# Side-chain replacements in a nanobody against molybdopterin-guanine dinucleotide biosynthesis protein B

A loop lysine, flanked by a tyrosine and a leucine, marked this site on molybdopterin-guanine dinucleotide biosynthesis protein B from Desulfurella. The binder was a 112-residue nanobody. All structures and binding effects here were computed, and experiments would be needed to confirm them.

Target: MIFGGFKMSYVLGVIGHSNAGKTTLIEHIIAELKKENKLIGAIKHDVHDFEIDHKGKDTYRLKSAGASCVAISSQNKWALIQDVDKEKALKEILSFFDYCDYVFVEGYKLEDIPKIEVYRSEFSYTPLVQSGIENVILVVTDEPQRHFGVPTRHIDDYKGIVEFIKHHEHVSKMKK

Starting nanobody: EVQLVESGGGLVQAGGSLRLSCVASGIILGNGLHAWYRQPPGNERDWVATIEGGQTVYADSVKGRFTVSRDNAKNTLYLQMNSLEPEDTATYYCWDFEHNIWGQGTLVTVSS

Modelled complex:
């Protein structure tokens, strides 16, 4: 701890085209960090409506009947699905993740957090790092020789990507 | 057919205002990431402003003068341009990130 006795989660965004492989990258990063017994959270921003529950489940039926909020709980985990009048701020959602060492946030492109951009040449002519998206610290790409104005790693270099993340975490904690 | 169509360009005196529109068809803009770019005569296309959900960011050259907004009921992206200067003369394009679609552009000419 650089400042006081509080542990702070390292929050890292992962942005890019919907088909660029963001979730696959996050899965690999989680697997590498899990080898070190890290506690890892993940958040997905969906700019469209979404459904996590399944037809035929009790919670799905209760929600369909008009419940504004449903929960399910067991010995080892729980879940909550809640209607909101206004989208929750990322900061509010992050408060559930204080116990994690890392939180990976898929989306939230304009939030003021450090981000990795996943860029595949087949889906975009213009990188997000060149479209006003700030605090992109790394571009993970199929074109690692291309100049993006920030460091690059190949999309399959998962070890190199994780080492970059851990270095950035270390440097970020020194600045606090 | 999927397309973005810009309109609202024209000739305006320095200090004036214009509002550009970008109407989407064949796709729904929703809360996705959209941007305005501009291409000054004889120059490369420059980024102007970006919107995603309720958040916006602007190029330094237009901060405080331009405002991007979106009306989902009309499936339309807007660029309100105030305090226009001759340096704002360009063809203005809208861009949909998810589908990588550009409009055909609308010309803005700012006379001194």
């Amino acid at each position: 701890m650089i400042f006081g006795g509080f542990k702070m989660s390292y929050v890292l965004g992962v942005i890019g085209h919907s088909n660029a492989g963001k979730t696959t990258l996050i899965e690999h990063i989680i697997a590498e960090l899990k080898k070190e017994n890290k506690l890892i959270g993940a958040i997905k921003h969906d700019v469209h409506d979404f459904e996590i529950d399944h037809k035929g489940k009790d919670t799905y039926r209760l929600k369909s009947a008009g419940a504004s909020c449903v929960a399910i709980s067991s010995q080892n985990k729980w879940a909550l699905i809640q209607d909101v009048d206004k989208e929750k701020a990322l900061k509010e959602i992050l408060s559930f993740f204080d116990y994690c060492d890392y939180v990976f946030v898929e989306g939230y492109k304009l939030e003021d957090i450090p981000k990795i951009e996943v860029y595949r040449s087949e889906f975009s002519y213009t990188p997000l790092v060149q479209s006003g998206i700030e605090n992109v610290i790394l571009v993970v790409t199929d074109e690692p020789q291309r100049h993006f104005g920030v460091p690059t790693r190949h999309i399959d270099d998962y070890k190199g990507i994780v080492e970059f993340i851990k270095h950035h975490e270390h440097v970020s904690k020194m600045k606090k | 057919e999927v397309q973005l169509v810009e309109s609202g360009g024209g000739l305006v005196q320095a200090g004036g205002s214009l509002r550009l529109s970008c109407v989407a068809s064949g796709i729904i803009l929703g809360n996705g990431l959209h941007a305005w770019y501009r291409q000054p005569p004889g120059n490369e296309r420059d980024w102007v402003a970006t919107i995603e959900g309720g958040q916006t960011v602007y190029a330094d050259s237009v901060k405080g003068r331009f405002t991007v907004s979106r009306d989902n009921a009309k499936n339309t992206l807007y660029l309100q341009m105030n305090s226009l200067e001759p340096e704002d003369t360009a063809t203005y394009y809208c861009w949909d990130f998810e589908h990588n679609i550009w409009g055909q552009g609308t010309l803005v000419t700012v006379s001194s």

Numbering runs sequentially along each chain, without an antibody scheme. That target lysine, K109, initially touched the binder's L33 in CDR1, E52 in CDR2 and F97 in CDR3. CDR3 also reached the target's H17, S18, Y125 and T126, while framework residues Y37 and W47 hydrogen-bonded to the target around S131. Every replacement below is in the binder, and each design was compared with the best one so far, called the parent.

## 1. G32S/E52K/F97I

G32S/E52K/F97I was predicted to be very harmful, and no reliable complex emerged. In the parent, E52 formed a salt bridge with the target's K109 and a hydrogen bond to its backbone, F97 lay against G16, H17, K109 and L128, and G32 only grazed V47. Putting one lysine opposite another and removing a ring were both plausible causes.

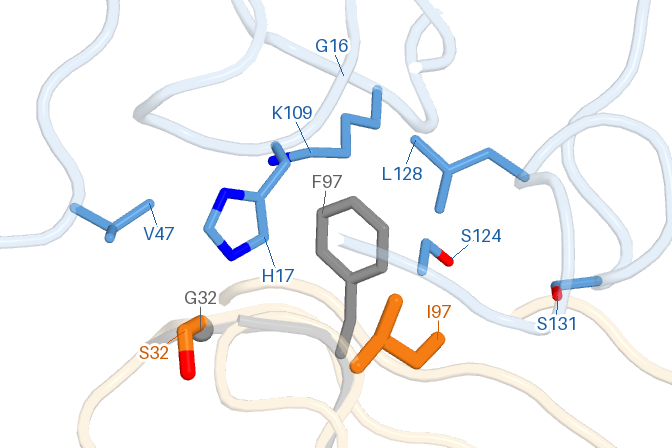
F97I and G32S laid onto the parent's pose near G16, H17, V47 and K109, with old side chains gray, new ones orange and target residues blue. The close-ups each come from a single predicted structure, whose polar contacts are dashed; some don't hold up in repeat predictions, and the text doesn't count them.

## 2. Q55L/F97H/N100D

With Q55L/F97H/N100D, predicted affinity stayed about level. In CDR2, L55 touched the target's L110 as the glutamine had. The smaller ring of H97 kept H17 and L128 but lost G16 and K109. D100, in CDR3, traded contact with Y125 for a hydrogen bond to its backbone and contact with S124. Gains and losses may have cancelled, and the parent was kept.

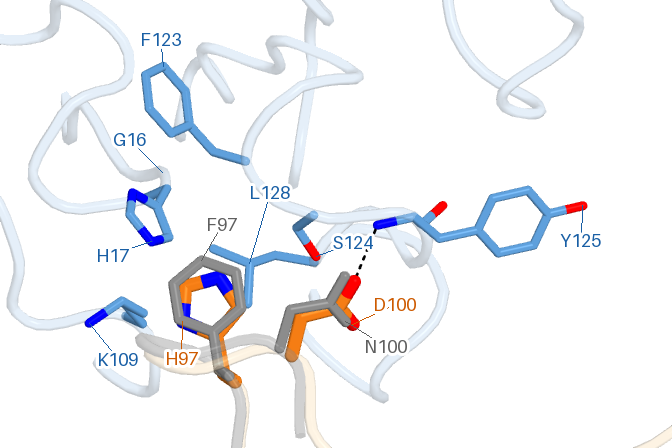
F97H and N100D beside the target's H17, S124, Y125 and L128.

## 3. E52D/T56P/W95F

Predicted affinity fell steeply for E52D/T56P/W95F, which had no dependable docked structure. Aspartate kept the charge at 52 but may have been too short to reach the target's K109. Proline could have distorted CDR2, where T56 had only brushed L110, and phenylalanine shrank the CDR3 ring that rested on T126.

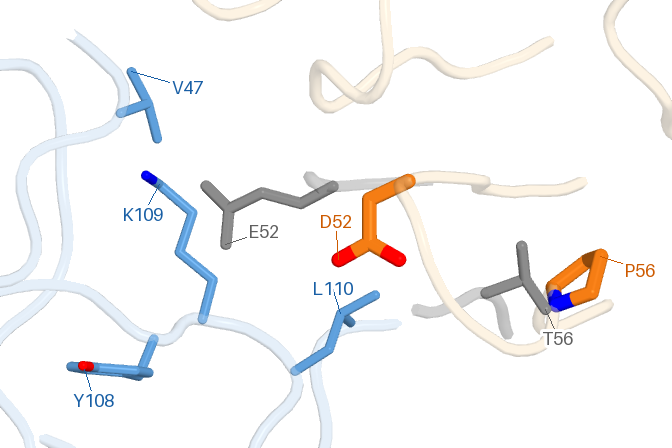
E52D and T56P near the target's Y108, K109 and L110.

## 4. N31F/W95Y/F97L

N31F/W95Y/F97L was predicted to diminish binding greatly. The binder could not be placed with certainty, so only the old contacts offered clues. N31, in CDR1, had just skimmed the target's V47, whereas W95 met T126 and F97 spanned H17 to L128. Shrinking both CDR3 aromatics may have left that surface poorly filled.

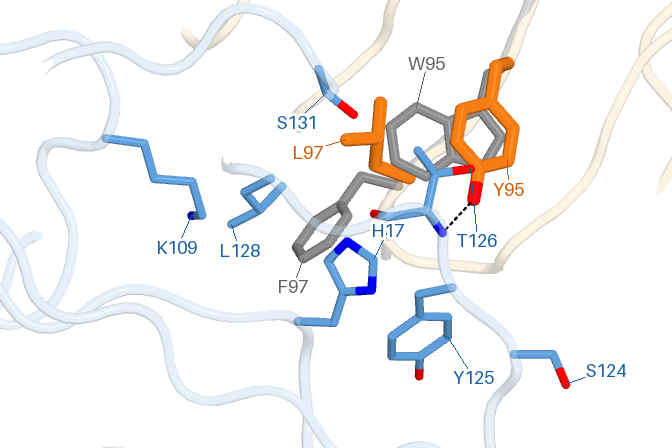
F97L and W95Y with the target's H17, K109, T126 and L128.

## 5. N31S/E52Y

The pair N31S/E52Y was predicted to be harmful. S31 stayed as marginal to the target's V47 as N31 had been. Y52 spread across H45, V47, Y108, K109 and L110 and hydrogen-bonded to H45, but gave up both the salt bridge and the backbone hydrogen bond to K109. The wider contact apparently did not make up for leaving that charge without its partner.

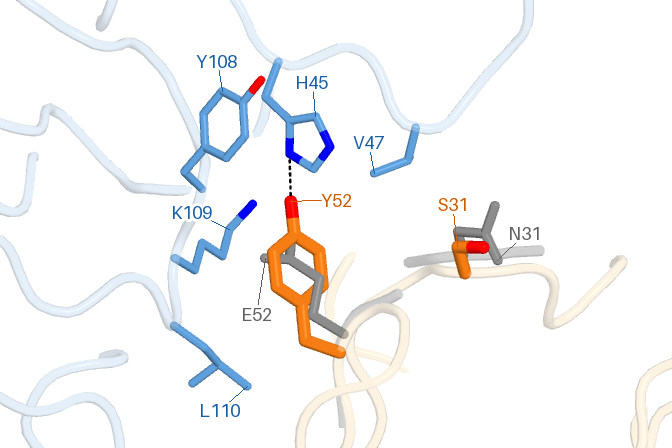
E52Y and N31S near the target's H45, V47, K109 and L110.

## 6. Q55Y/W95N

Q55Y/W95N lowered predicted affinity and left the binding orientation uncertain. Tyrosine added bulk where Q55 had met the target's L110, and small, polar asparagine replaced the tryptophan against T126. Since every design lacking W95 so far had lost its defined orientation, that replacement was the stronger suspect.

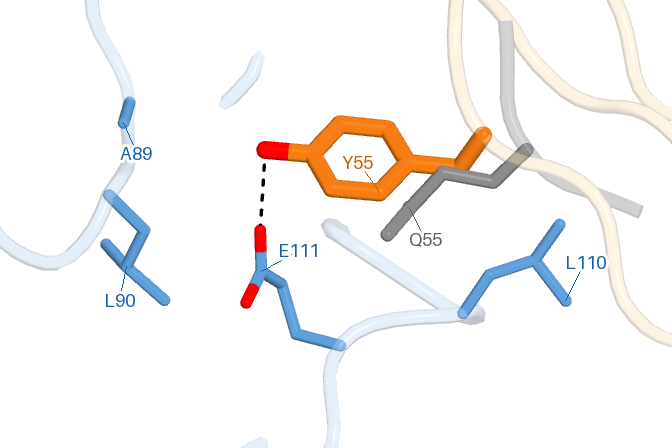
Q55Y beside the target's L110 and E111.

## 7. T50Y/E52R

For T50Y/E52R, predicted affinity fell sharply, with no trustworthy complex. In CDR2, T50 had hydrogen-bonded to the backbone of the target's S131, and tyrosine was far bulkier. Arginine at 52 again set a positive charge opposite K109. Repulsion could have been enough to explain the result, so this said little about a ring at 50.

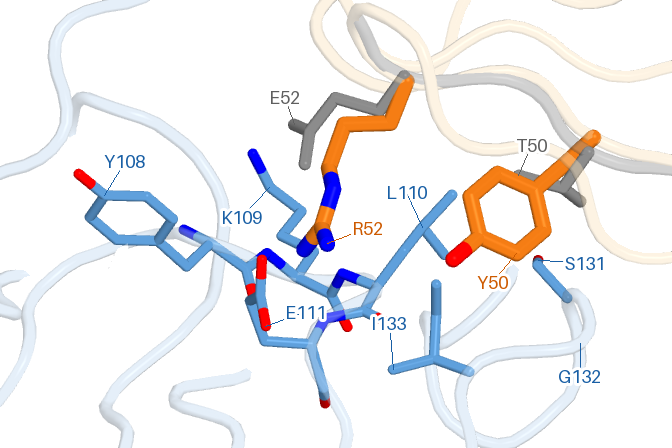
E52R and T50Y laid onto the parent's pose near the target's K109, L110 and S131.

## 8. G32N/Q55K

G32N/Q55K was predicted to boost binding. Where glycine had hardly reached the target's V47, N32 hydrogen-bonded to H48. K55 kept the contact with L110 and extended to E111, a sensible fit for a long aliphatic chain ending in a positive charge. The binder's E98 also gained a hydrogen bond to the backbone of S18. Both replacements went into the new parent, their separate contributions unknown.

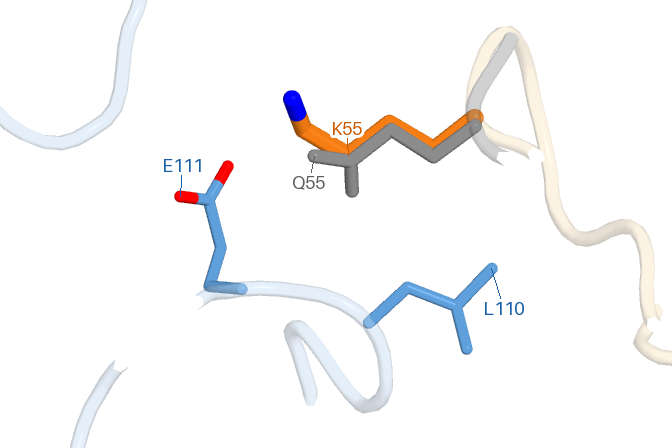
Q55K alongside the target's L110 and E111.

## 9. N32G/H34Q/T56S

N32G/H34Q/T56S was predicted to be harmless, though no improvement, so the parent stayed. Restoring glycine removed the hydrogen bond to the target's H48, and E98 lost its bond to the S18 backbone. Neither residue at 34, in CDR1, touched the target consistently, and S56 brushed L110 as T56 had. The H48 bond thus looked dispensable, hinting that K55 had mattered more in design 8.

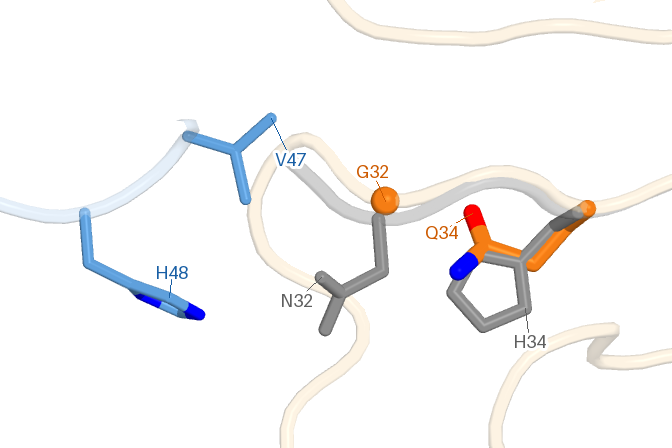
N32G and H34Q near the target's V47 and H48.

## 10. L33F/F97Y/N100D

Predicted affinity rose with L33F/F97Y/N100D. F33 retained the leucine's contacts with the target's K109 and L128 and added S131 and I133, apparently filling a largely nonpolar patch better. Y97 stayed on G16, H17 and L128, exchanged K109 for S124, and hydrogen-bonded to the H17 backbone. D100 kept the S124 contact seen in this parent and added a bond to the Y125 backbone, although E98 lost its bond to the S18 backbone. All three replacements were carried forward.

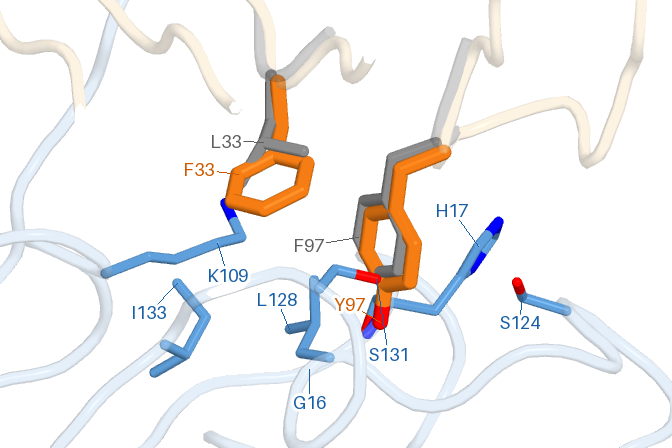
F97Y and L33F among the target's H17, K109, L128 and I133.

## 11. N32G/Y97F

Reverting two positions with N32G/Y97F was predicted to diminish binding. N32 had only glanced off the target's V47 and H48 in this parent, and glycine made no lasting contact. F97 still covered G16, H17 and L128 but lacked the hydrogen bond to the H17 backbone. Because N32G had been tolerated in design 9, the missing tyrosine hydroxyl was the likelier cause.

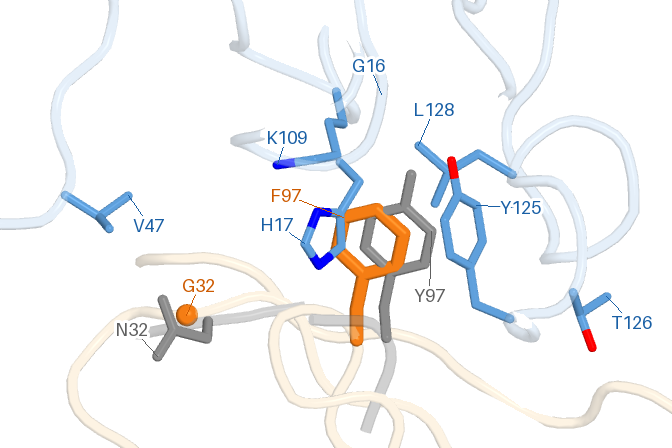
Y97F and N32G near the target's G16, H17, V47 and L128.

## 12. F33I/Y97Q

F33I/Y97Q was predicted to be severely harmful, and modelling settled on no clear complex. Both displaced rings had touched the target's L128, with F33 also reaching I133 and Y97 reaching H17. A branched isoleucine and a flexible, polar glutamine probably could not cover the same surface.

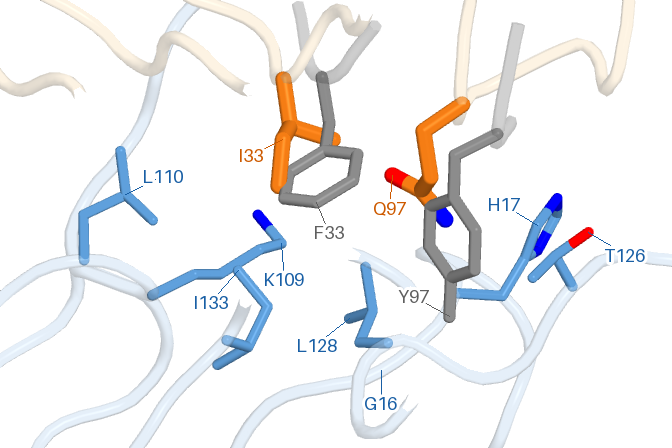
Y97Q and F33I near the target's H17, K109, L128 and I133.

## 13. T56K/Y97S

A large fall in predicted affinity followed T56K/Y97S. K56 lost the threonine's faint contact with the target's L110. S97 hydrogen-bonded to H17 through its own backbone but had none of the ring's packing. The interface shifted: W95 picked up H17 and L128 and F33 reached L110, while E98 lost its H17 contacts and K55 lost a salt bridge to E111. A hydroxyl without the ring seemed insufficient at 97.

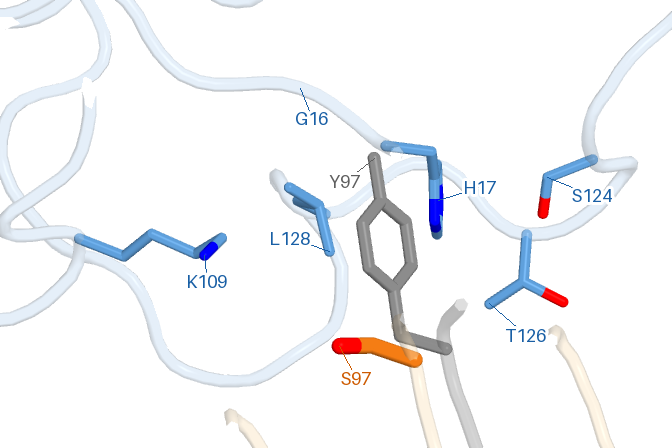
Y97S facing the target's G16, H17 and L128.

## 14. F33S/D100I

F33S/D100I was predicted to diminish binding strongly, leaving no credible docked arrangement. Serine was presumably too small to span the target's K109, L128 and I133 as F33 had. Isoleucine had no side-chain group to take over the hydrogen bond from D100 to the Y125 backbone. Either loss could have contributed.

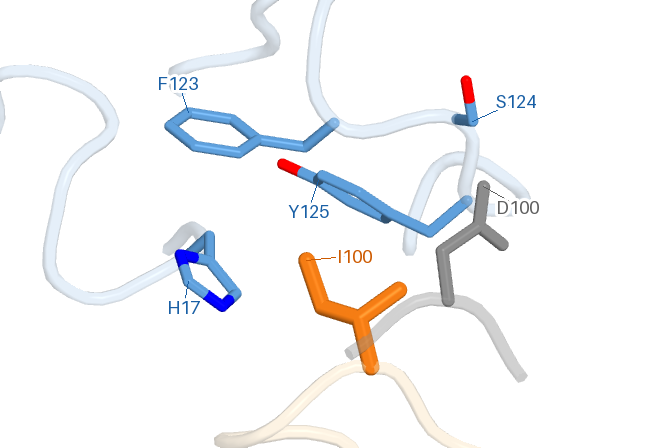
D100I near the target's S124 and Y125.

## 15. W95D/E98Y

With W95D/E98Y, predicted affinity dropped a long way and the binder's placement was unresolved. Aspartate put a small, charged group where tryptophan had met the target's T126. E98, in CDR3, had lain against H17, bonded to it through its own backbone and hydrogen-bonded to S18. Tyrosine may have fitted that polar spot poorly, but losing W95 confounded the comparison.

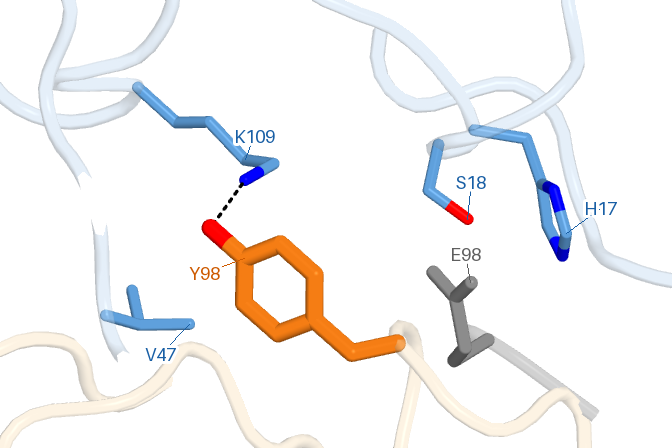
E98Y beside the target's H17 and S18.

## 16. T50F/V57K

T50F/V57K was predicted to be helpful. F50 gave up the threonine's hydrogen bond to the target's S131 backbone, kept L110 and added G132 and I133, a nonpolar surface suited to a ring. Also in CDR2, K57 exchanged the valine's contact with G132 for a salt bridge to E134.

Other binder residues adjusted. N31 now lay against the target's V47 and bonded to its backbone, F33 left S131, and Y37 swapped its bonds to the Q130 backbone and the S131 side chain for one to the S131 backbone. The pair entered the parent together.

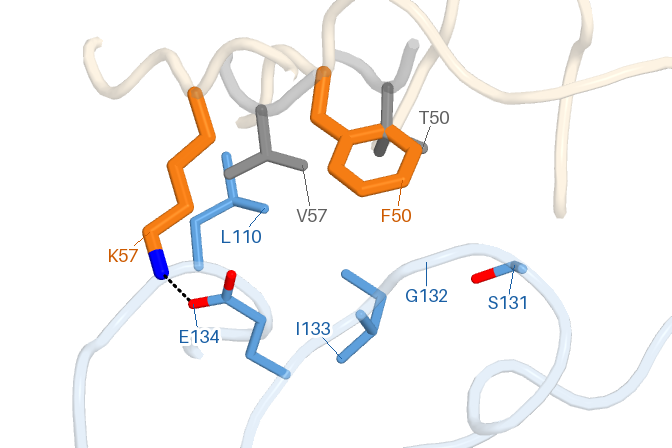
T50F and V57K with the target's L110, G132, I133 and E134.

## 17. N32G/F50T/Y97F

The triple reversion N32G/F50T/Y97F was predicted to be very harmful. T50 recovered its bond to the target's S131 backbone but lost G132 and I133, F97 lacked the bond to the H17 backbone, and G32 only skimmed V47. The adjustments of N31, F33 and Y37 were undone even with K57 present. The drop exceeded that of design 11, suggesting that F50 contributed, although the parents differed.

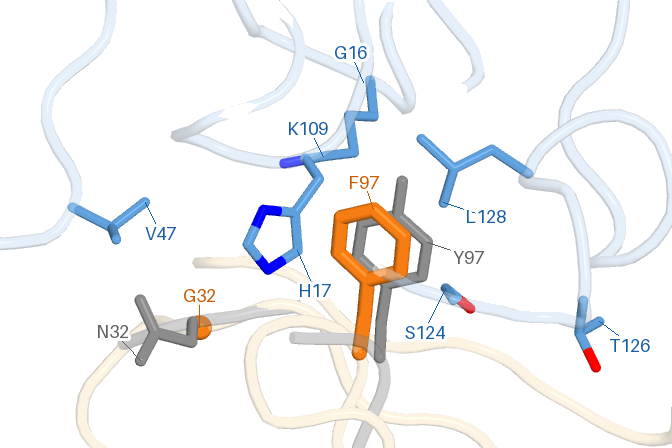
Y97F and N32G beside the target's G16, H17, V47 and K109.

## 18. N31W/F33Y/E52Y

Predicted affinity fell heavily for N31W/F33Y/E52Y, and no convincing complex was found. Tryptophan introduced bulk where N31 had bonded to the target's V47 backbone. Y33 added a hydroxyl near the nonpolar L110, L128 and I133, and Y52 removed the charge partner of K109, as in design 5. The three effects could not be separated.

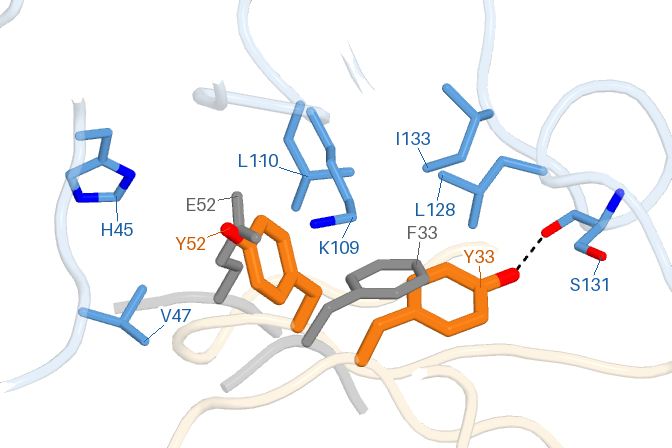
E52Y and F33Y near the target's H45, K109, L110 and I133.

## What this target wants from a binder

Design 16 was the best overall, with far stronger predicted binding than the start and a confidently modelled interface. It carried G32N/L33F/T50F/Q55K/V57K/F97Y/N100D.

Final nanobody: EVQLVESGGGLVQAGGSLRLSCVASGIILGNNFHAWYRQPPGNERDWVAFIEGGKTKYADSVKGRFTVSRDNAKNTLYLQMNSLEPEDTATYYCWDYEHDIWGQGTLVTVSS

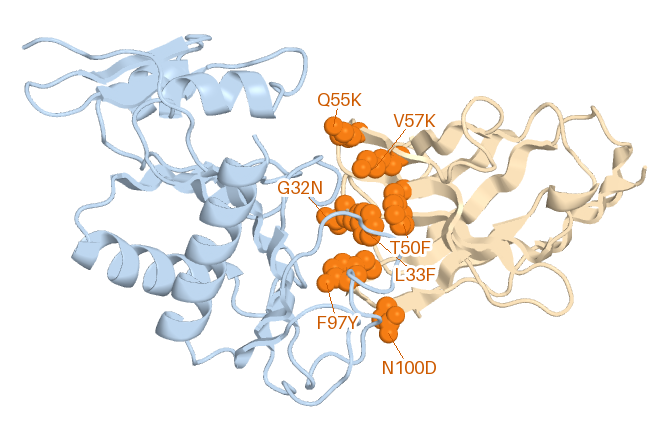
The final complex, with the target pale blue, the binder pale orange and side chains that differ from the start as orange spheres.

The predictions favored an aromatic centre. On the binder, that meant phenylalanines at 33 and 50 over the target's L110 and I133, tryptophan at 95 against T126, and tyrosine at 97 covering G16, H17, K109 and L128 while bonding to the H17 backbone.

Around those rings they favored matched charges: glutamate at 52 for the target's K109, and lysines at 55 and 57 for E111 and E134. The binder's N31 and E98 supplied hydrogen bonds at the target's V47 and at H17 and S18, while D100 sat against Y125. Positions 32, 34 and 56 appeared to accept modest changes.

The predictions argued against replacing E52 or W95, removing the ring at 97, or shrinking F33. Every replacement came with others, so these preferences were inferred from recurring patterns and contacts rather than established one residue at a time.